# Side-chain replacements in a minibinder against DNA polymerase III subunit chi

Target, the chi subunit from Pseudomonadota: MTRIDFHLNVSDHLLYTCRLIRKAYGSGLKIVCYSTRPEVLENLDKLLWTFSEEDFLPHVLSGHPGVADTPIVLTDKADDISHYDLLINLDEQWPPFFARFERLVEIVGTDESNKALARQRYKFYKERGYPLNTFDRATA

Starting binder, 72 residues: MAEEERRFEELLKRMEELFRLAEEGKISLREVLLMFREIAETVKNGRFYVELQEIFREYLKEYVRRRRRAAQ

Structure prediction before any mutation:
Amino acid sequence: MTRIDFHLNVSDHLLYTCRLIRKAYGSGLKIVCYSTRPEVLENLDKLLWTFSEEDFLPHVLSGHPGVADTPIVLTDKADDISHYDLLINLDEQWPPFFARFERLVEIVGTDESNKALARQRYKFYKERGYPLNTFDRATA
Amino acid sequence: MAEEERRFEELLKRMEELFRLAEEGKISLREVLLMFREIAETVKNGRFYVELQEIFREYLKEYVRRRRRAAQ
């Protein structure tokens, strides 16, 4: 059953996601990042190329011919997914395919509308009996 | 297949040249990353794309280690 972690009060979603990907990839995990908003995926892709000049992370946007072989995938759909270690949700709706994954990380910002939508997702997971943990990043 | 392997070897040589230029101080590490992105975007074979990125990551780590030692 998918283990679900909420990371709350994150001030810079994309930079935080890059650091999370780096840590997870360094520990041997393969990662899928999900959003329905193309600008989110495009900005994450650009940031992954350059966020740490000392540690490059192999990654691809969905639709690229290398997607099946790439350990870090940025996607808005299920079609290109070939590994199920870690899903990172950057969208305001839950990823419809989340239950296929071993772990799901939800990134919640400081904006009130984002928090309200995240609480709806939390309730959905809790009502379905998924294991939930929360981590407050306001003081980190 | 032989053509794809020859192309891949050409891209590896271009990657190595980027690091040589960076060691000579002719381009910055940020320029290496951006120029490598352009090289990687030309690769259409998925296995070669992944392999090229993994090799680049290894070269980058080694370059950074050498620059840190030289700065101490």
């Amino acid at each position: 059953m998918t283990r679900i972690d909420f990371h709350l009060n994150v001030s810079d979603h994309l930079l935080y996601t890059c650091r999370l990907i780096r840590k997870a990839y360094g520990s041997g995990l393969k990662i899928v990042c999900y959003s329905t908003r193309p600008e989110v995926l495009e900005n994450l892709d650009k940031l992954l190329w350059t966020f740490s000049e000392e540690d490059f992370l192999p990654h691809v946007l969905s639709g690229h011919p290398g997607v099946a072989d790439t350990p870090i995938v940025l996607t808005d759909k299920a079609d290109d997914i070939s590994h199920y270690d870690l899903l990172i949700n950057l969208d305001e709706q839950w990823p419809p395919f989340f239950a296929r994954f071993e772990r799901l990380v939800e990134i919640v910002g400081t904006d009130e509308s984002n928090k309200a939508l995240a609480r709806q997702r939390y309730k959905f997971y809790k009502e379905r009996g998924y294991p939930l943990n929360t981590f407050d990043r306001a003081t980190a | 297949m032989a053509e794809e392997e020859r192309r891949f070897e050409e891209l590896l040589k271009r990657m190595e040249e980027l690091f040589r230029l960076a060691e000579e101080g002719k381009i910055s590490l940020r320029e290496v990353l951006l120029m490598f992105r352009e090289i990687a975007e030309t690769v259409k074979n998925g296995r070669f794309y992944v392999e090229l990125q993994e090799i680049f990551r290894e070269y980058l780590k080694e370059y950074v280690r050498r620059r840190r030692r030289a700065a101490q």

The site ran from a helical patch around target Asp45, Trp49 and Thr50, through an acidic loop at target Glu53 to Asp55, to target Phe56, Pro58 and the loop residues beyond. The binder faced it with helices 2 and 3. The structures and outcomes described here were all computed, and none was measured.

Each step started from the template, meaning the best design up to that point. Residues belong to the binder unless marked as the target's.

## Leu33 to Lys, Tyr49 to Trp

Leu33 in helix 2 rested on target Glu53. Tyr49 in helix 3 lay against target Val60 and His64 and hydrogen-bonded to the backbone of target His59. The pair of replacements came out ahead in the prediction and entered the template.

Lys33 hydrogen-bonded to the backbone of target Trp49, Ser52, Glu53 and Asp55, while Trp49 kept the contact with target His64. An ammonium group suits a cluster of backbone carbonyls, a plausible source of the gain, although neither replacement was tried alone.

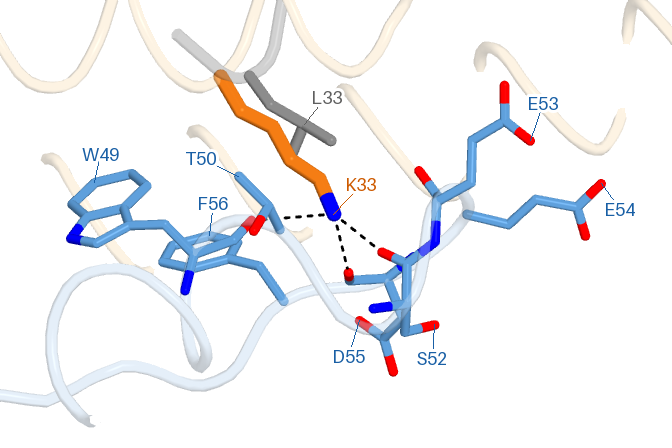
Leu33 to Lys, with the old side chain gray, the new one orange, and target Trp49, Thr50 and Ser52 to Phe56 blue. Dashes in these pictures mark polar contacts in a single prediction; the description keeps to bonds found in a majority of the models.

## Glu54 to Phe, Leu60 to Val

In helix 3, Glu54 had no lasting contact, and Leu60 touched target Glu54 and Asp55. The modelled interaction got much stronger, and both replacements were kept.

Phe54 settled against target Pro58 and Pro71, and Val60 touched target Asp55. Elsewhere, Arg30 gained a hydrogen bond to target Thr50, and Arg37 a salt bridge to target Glu42. Aromatic rings pack well on prolines, which probably contributed.

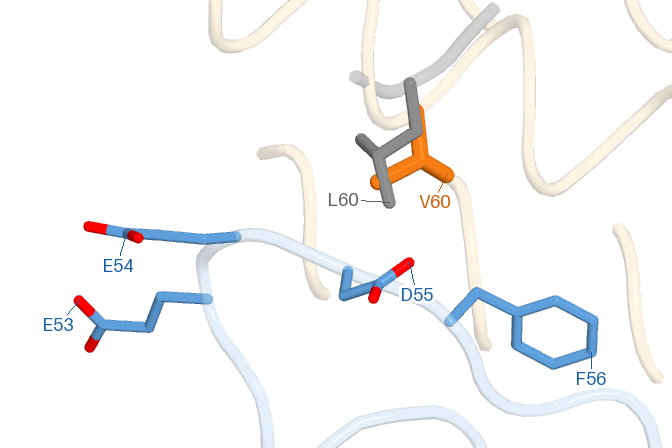
Leu60 to Val beside target Glu53 to Phe56.

## Arg37 to Thr

Arg37 in helix 2 formed salt bridges with target Glu42 and Asp45 and lay along target Lys46 and Trp49. Threonine was strongly disfavored by the calculation. It reached only target Trp49, presumably being too short, and lacking the charge, to engage the acids.

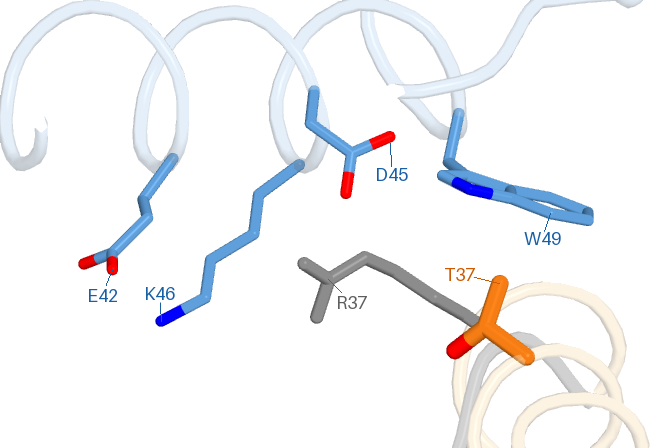
Arg37 to Thr with target Glu42, Asp45, Lys46 and Trp49.

## Phe54 to Asp

Phe54 covered target Pro58 and Pro71. With aspartate there, the design was expected to be a far weaker binder. Asp54 only grazed target Pro58, suggesting that a small, charged group was a poor substitute for a ring on this nonpolar patch.

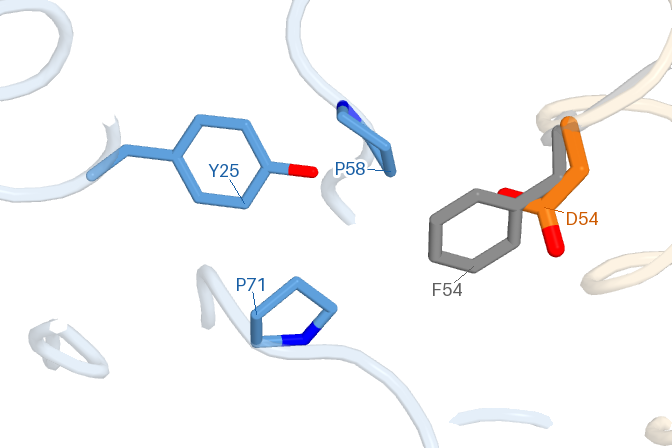
Phe54 to Asp with target Tyr25, Pro58 and Pro71.

## Leu29 to Met, Val43 to Leu, Asn45 to Tyr, Phe54 to Leu

Leu29 brushed target Glu53, and Phe54 sat on the two target prolines. In the binder's loop, Val43 made a backbone hydrogen bond to target His64, while Asn45 had no stable partner. The prediction was essentially unchanged, and the template stayed.

Met29 and Leu43 made no lasting contact, Tyr45 skimmed target Pro65, and Leu54 lightly touched target Tyr25 and Pro58. Leucine's nonpolar character may have made it tolerable, though the other replacements could have compensated.

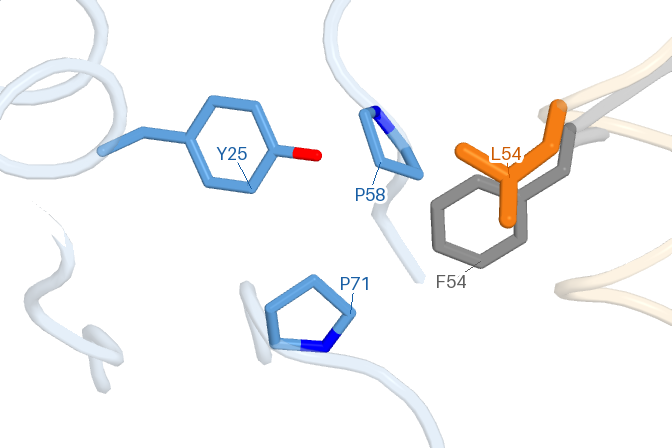
Phe54 to Leu near target Tyr25, Pro58 and Pro71.

## Val50 to Ala, Phe54 to Glu, Arg57 to Lys, Val60 to Lys

Along helix 3, Val50 touched target Gly66 and Asp69, Phe54 the target prolines, and Val60 target Asp55. Arg57 paired with target Asp55, lay on target Phe56 and Pro58, and hydrogen-bonded to the target backbone. This variant came out far behind in the prediction.

Ala50 retained only target Asp69, Lys57 only target Phe56, and Glu54 nothing steady. Lys60 reached target Phe56 and the backbone of target Glu54, but that apparently could not offset the lost packing.

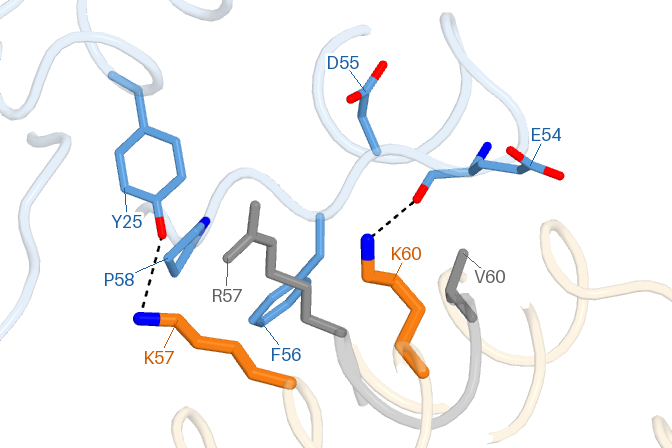
Arg57 to Lys and Val60 to Lys with target Tyr25, Glu54 to Phe56 and Pro58.

## Ala40 to Gln, Val64 to Ile

Ala40 in helix 2 just reached target Trp49, and Val64 in helix 3 rested on target Glu54. Together, the replacements were expected to reduce affinity sharply. Both larger residues made the same contacts as before, leaving the loss unexplained.

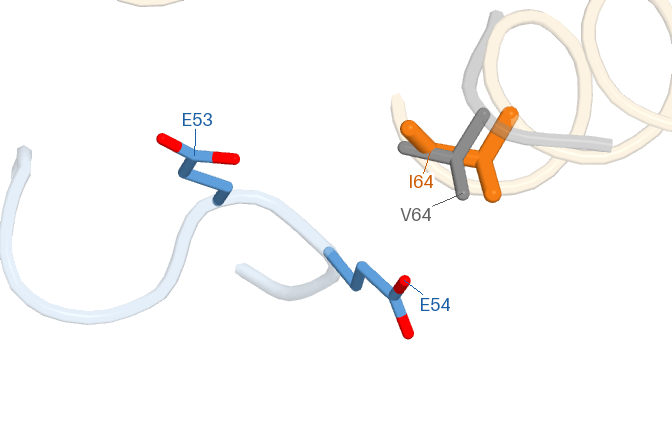
Val64 to Ile beside target Glu53 and Glu54.

## Arg57 to Ala

Arg57 had a salt bridge to target Asp55, a hydrogen bond to the backbone of target Phe56, and packing against target Phe56 and Pro58. The calculation favored alanine, which joined the template.

Ala57 preserved the packing without either polar bond, and Val60 now reached target Phe56, although Arg37 lost its bridge to target Glu42. A small side chain may have let the helix sit more snugly, and exposed salt bridges often contribute little.

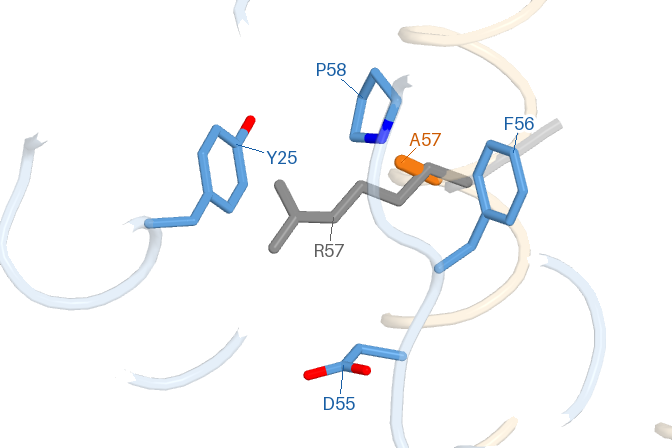
Arg57 to Ala with target Tyr25, Asp55, Phe56 and Pro58.

## Arg37 to Lys, Ala57 to Asn

Arg37 bridged to target Asp45 and leaned on target Lys46 and Trp49, while Ala57 touched target Phe56 and Pro58. The modelled interaction became much weaker.

Lys37 kept the salt bridge but lost target Lys46, and Asn57 lost target Pro58. Either the removal of arginine's flat guanidinium group or the arrival of an amide on a nonpolar surface could have been responsible.

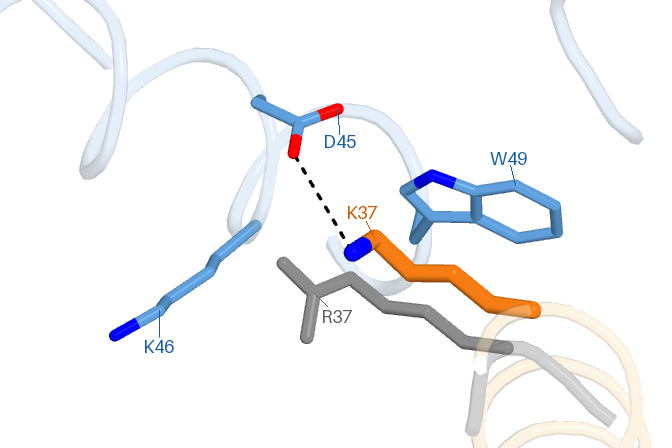
Arg37 to Lys with target Asp45, Lys46 and Trp49.

## Lys33 to Arg, Arg37 to Lys

Both old residues lay against target Trp49, with Lys33 bonded to the backbone of target Ser52 and Asp55, and Arg37 paired with target Asp45. The swap fell far behind in the prediction.

Arg33 still bonded to the target backbone, but Lys37 made no salt bridge, and Val60 left target Phe56. Since net charge was unchanged, side-chain shape probably mattered.

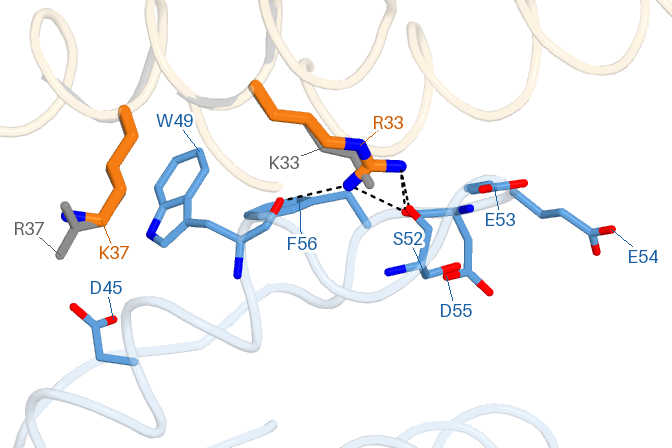
Lys33 to Arg and Arg37 to Lys with target Asp45, Trp49 and Ser52 to Phe56.

## Val43 to Asn, Trp49 to Ile, Phe56 to Val, Val64 to Ser

Val43 grazed target His64, Trp49 covered target Val60 and His64, Phe56 met target Trp49 and Phe56, and Val64 touched target Glu54. The calculation heavily disfavored this set.

Asn43 had no stable contact, Ile49 scarcely reached target His64, and Val56 lost target Trp49. Ser64 added a hydrogen bond to the backbone of target Glu54, but the Arg37 salt bridge disappeared. Removing two aromatic rings likely cost useful packing.

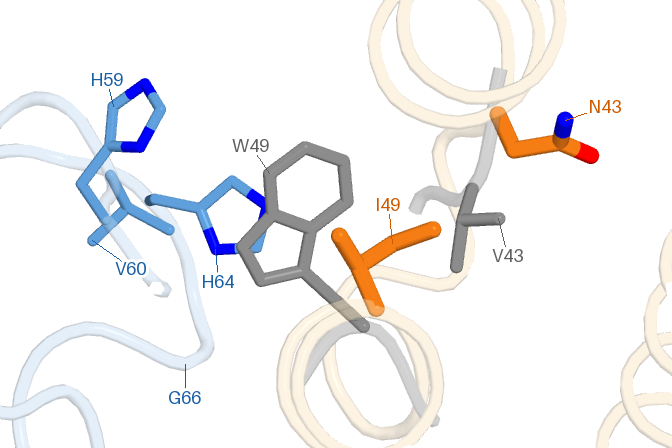
Trp49 to Ile and Val43 to Asn with target His59, Val60, His64 and Gly66.

## Arg30 to Asn, Phe56 to Ser

Arg30 in helix 2 lay on target Thr50 and hydrogen-bonded to it, while Phe56 contacted target Trp49 and Phe56. A much weaker binder was predicted.

Asn30 bonded to the backbone of target Thr50 and touched target Glu53, whereas Ser56 kept only target Phe56. As in the previous step, disrupting the aromatic cluster was a plausible cause, though not an isolated one.

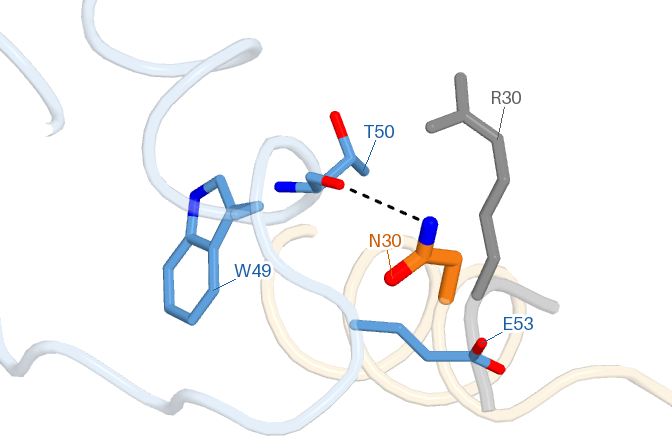
Arg30 to Asn with target Trp49, Thr50 and Glu53.

## Leu11 to Ala, Phe54 to Glu

Leu11 in helix 1 had no regular target contact, and Phe54 lay on target Pro58 and Pro71. Predicted affinity dropped steeply. Neither new residue held on to the target. Uncovering the prolines was the likely cost, as with aspartate, although Ala11 might also have loosened the binder's fold.

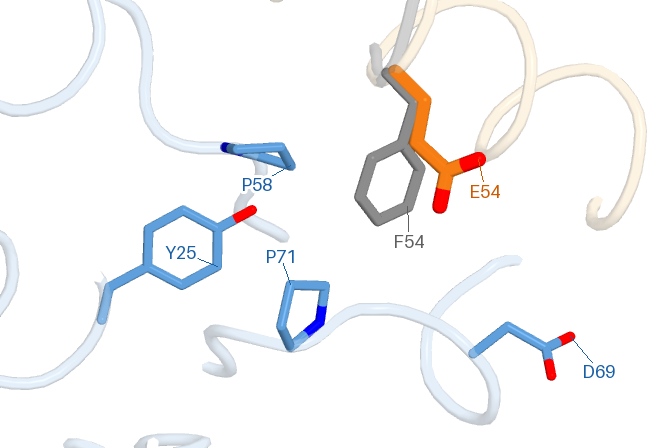
Phe54 to Glu with target Tyr25, Pro58, Asp69 and Pro71.

## Glu10 to Lys, Met35 to Arg

Neither Glu10 in helix 1 nor Met35 in helix 2 engaged the target consistently. The variant came out about level in the prediction and was not adopted. The new residues found no partners either, so positive charge away from the contact surface seemed to offer little.

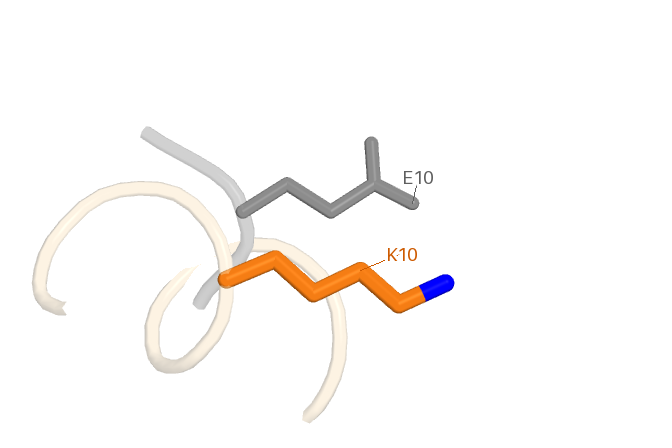
Glu10 to Lys, with no target residue close enough to draw.

## Lys33 to Arg

Lys33 rested on target Trp49 and bonded to the backbone of target Ser52 and Asp55. Arginine on its own was expected to reduce affinity greatly.

Arg33 bonded to the backbone of all three target residues but no longer packed against the tryptophan. The Arg30 hydrogen bond and the contact between Val60 and target Phe56 also vanished. The broader guanidinium group probably fitted the loop less well than lysine's compact tip.

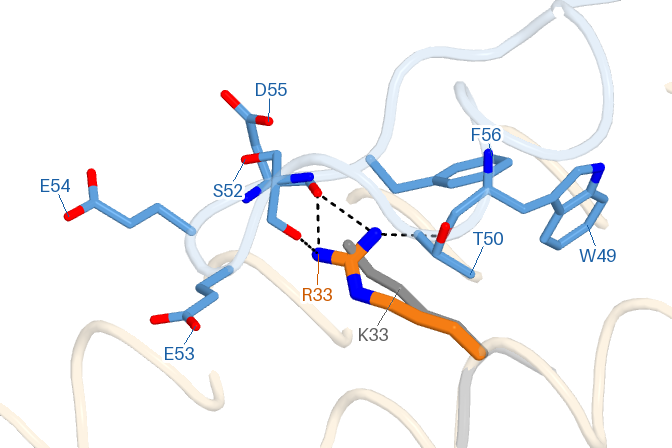
Lys33 to Arg with target Trp49, Thr50 and Ser52 to Phe56.

## Glu4 to Asp, Phe36 to Trp, Phe48 to Leu, Tyr63 to Phe

Of these four residues, only Phe36 in helix 2 had a steady partner, target Trp49. The modelled interaction got stronger, and all four replacements passed into the template.

Trp36 lay on the same target residue, and the other three stayed off the interface. A larger ring or better packing within the binder might have helped, but the contacts did not reveal the cause.

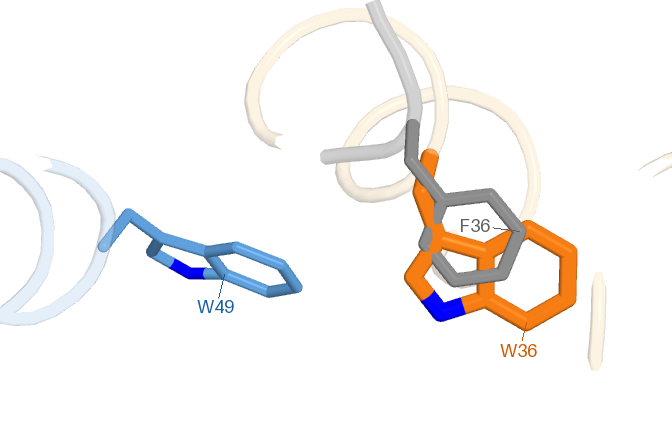
Phe36 to Trp beside target Trp49.

## Leu29 to Phe, Lys33 to Ser, Val50 to Ile, Ala57 to Arg

Leu29 skimmed target Glu53, and Lys33 bonded to the backbone of target Trp49, Ser52 and Asp55. Val50 touched target Gly66 and Asp69, and Ala57 target Phe56 and Pro58. The combination was strongly disfavored by the calculation.

Phe29 leaned on target Glu53, Ile50 met target Asp69 and Thr70, and Arg57 recovered its polar bonds. Ser33, however, bonded only to target Trp49. Releasing the loop and restoring the previously less favored arginine may both have hurt.

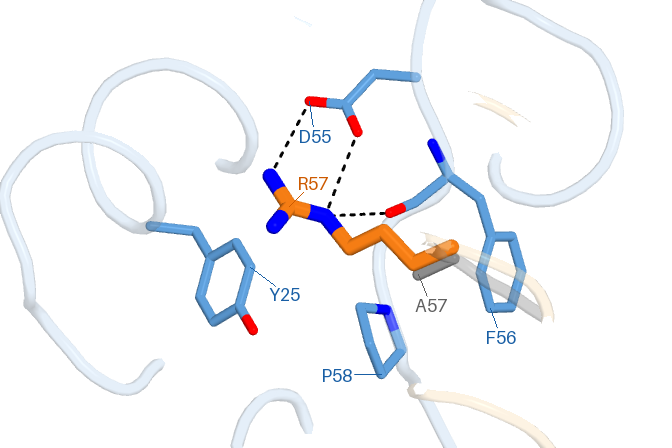
Ala57 to Arg with target Tyr25, Asp55, Phe56 and Pro58.

## Arg30 to Gln, Arg37 to Lys, Trp49 to His, Phe54 to Met

Arg30 touched target Thr50, Arg37 target Asp45 and Trp49, Trp49 target Val60 and His64, and Phe54 both target prolines. The resulting design was expected to bind far more weakly.

Gln30 bonded to the backbone of target Thr50, but Lys37 lacked the salt bridge, His49 lost target Val60, and Met54 lost target Pro71. These losses may have added up.

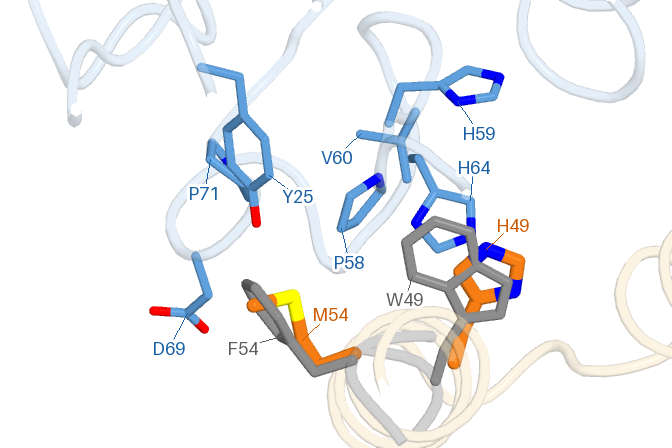
Trp49 to His and Phe54 to Met with target residues including Pro58, Val60, His64 and Pro71.

## The final design and what the predictions favored

The best design overall was the last template: MAEDERRFEELLKRMEELFRLAEEGKISLREVKLMWREIAETVKNGRLWVELQFIFAEYVKEFVRRRRRAAQ

It carried Asp4, Lys33, Trp36, Leu48, Trp49, Phe54, Ala57, Val60 and Phe63. It came out far ahead of the starting binder in the prediction, with a confidently modelled interface.

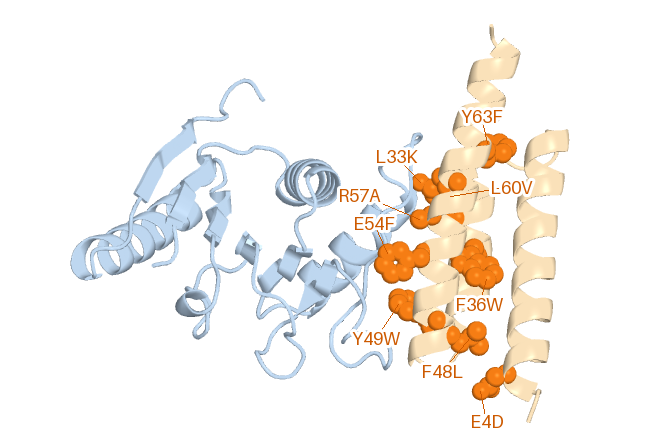
The final complex, with the target pale blue, the binder pale orange and side chains that differ from the start as orange spheres.

On helix 2, the predictions favored lysine at 33 to engage the backbone of the target's acidic loop, and arginine at 37 to pair with target Asp45. Both lay against target Trp49, as did an aromatic residue at 36. Arginine at 33 and threonine at 37 were each strongly disfavored alone, as was every combination containing Lys37.

On helix 3, they favored nonpolar packing: phenylalanine at 54 over target Pro58 and Pro71, and a small alanine at 57 against target Phe56 and Pro58. Aromatic residues at 49 and 56 and valine at 60 also carried the interface, though their support came only from combined replacements.

The predictions argued against acids at 54, against shrinking several interface aromatics at once, and against treating lysine and arginine as interchangeable. Added hydrogen bonds or salt bridges did not reliably raise predicted affinity, and the fit of each side chain appeared to matter more.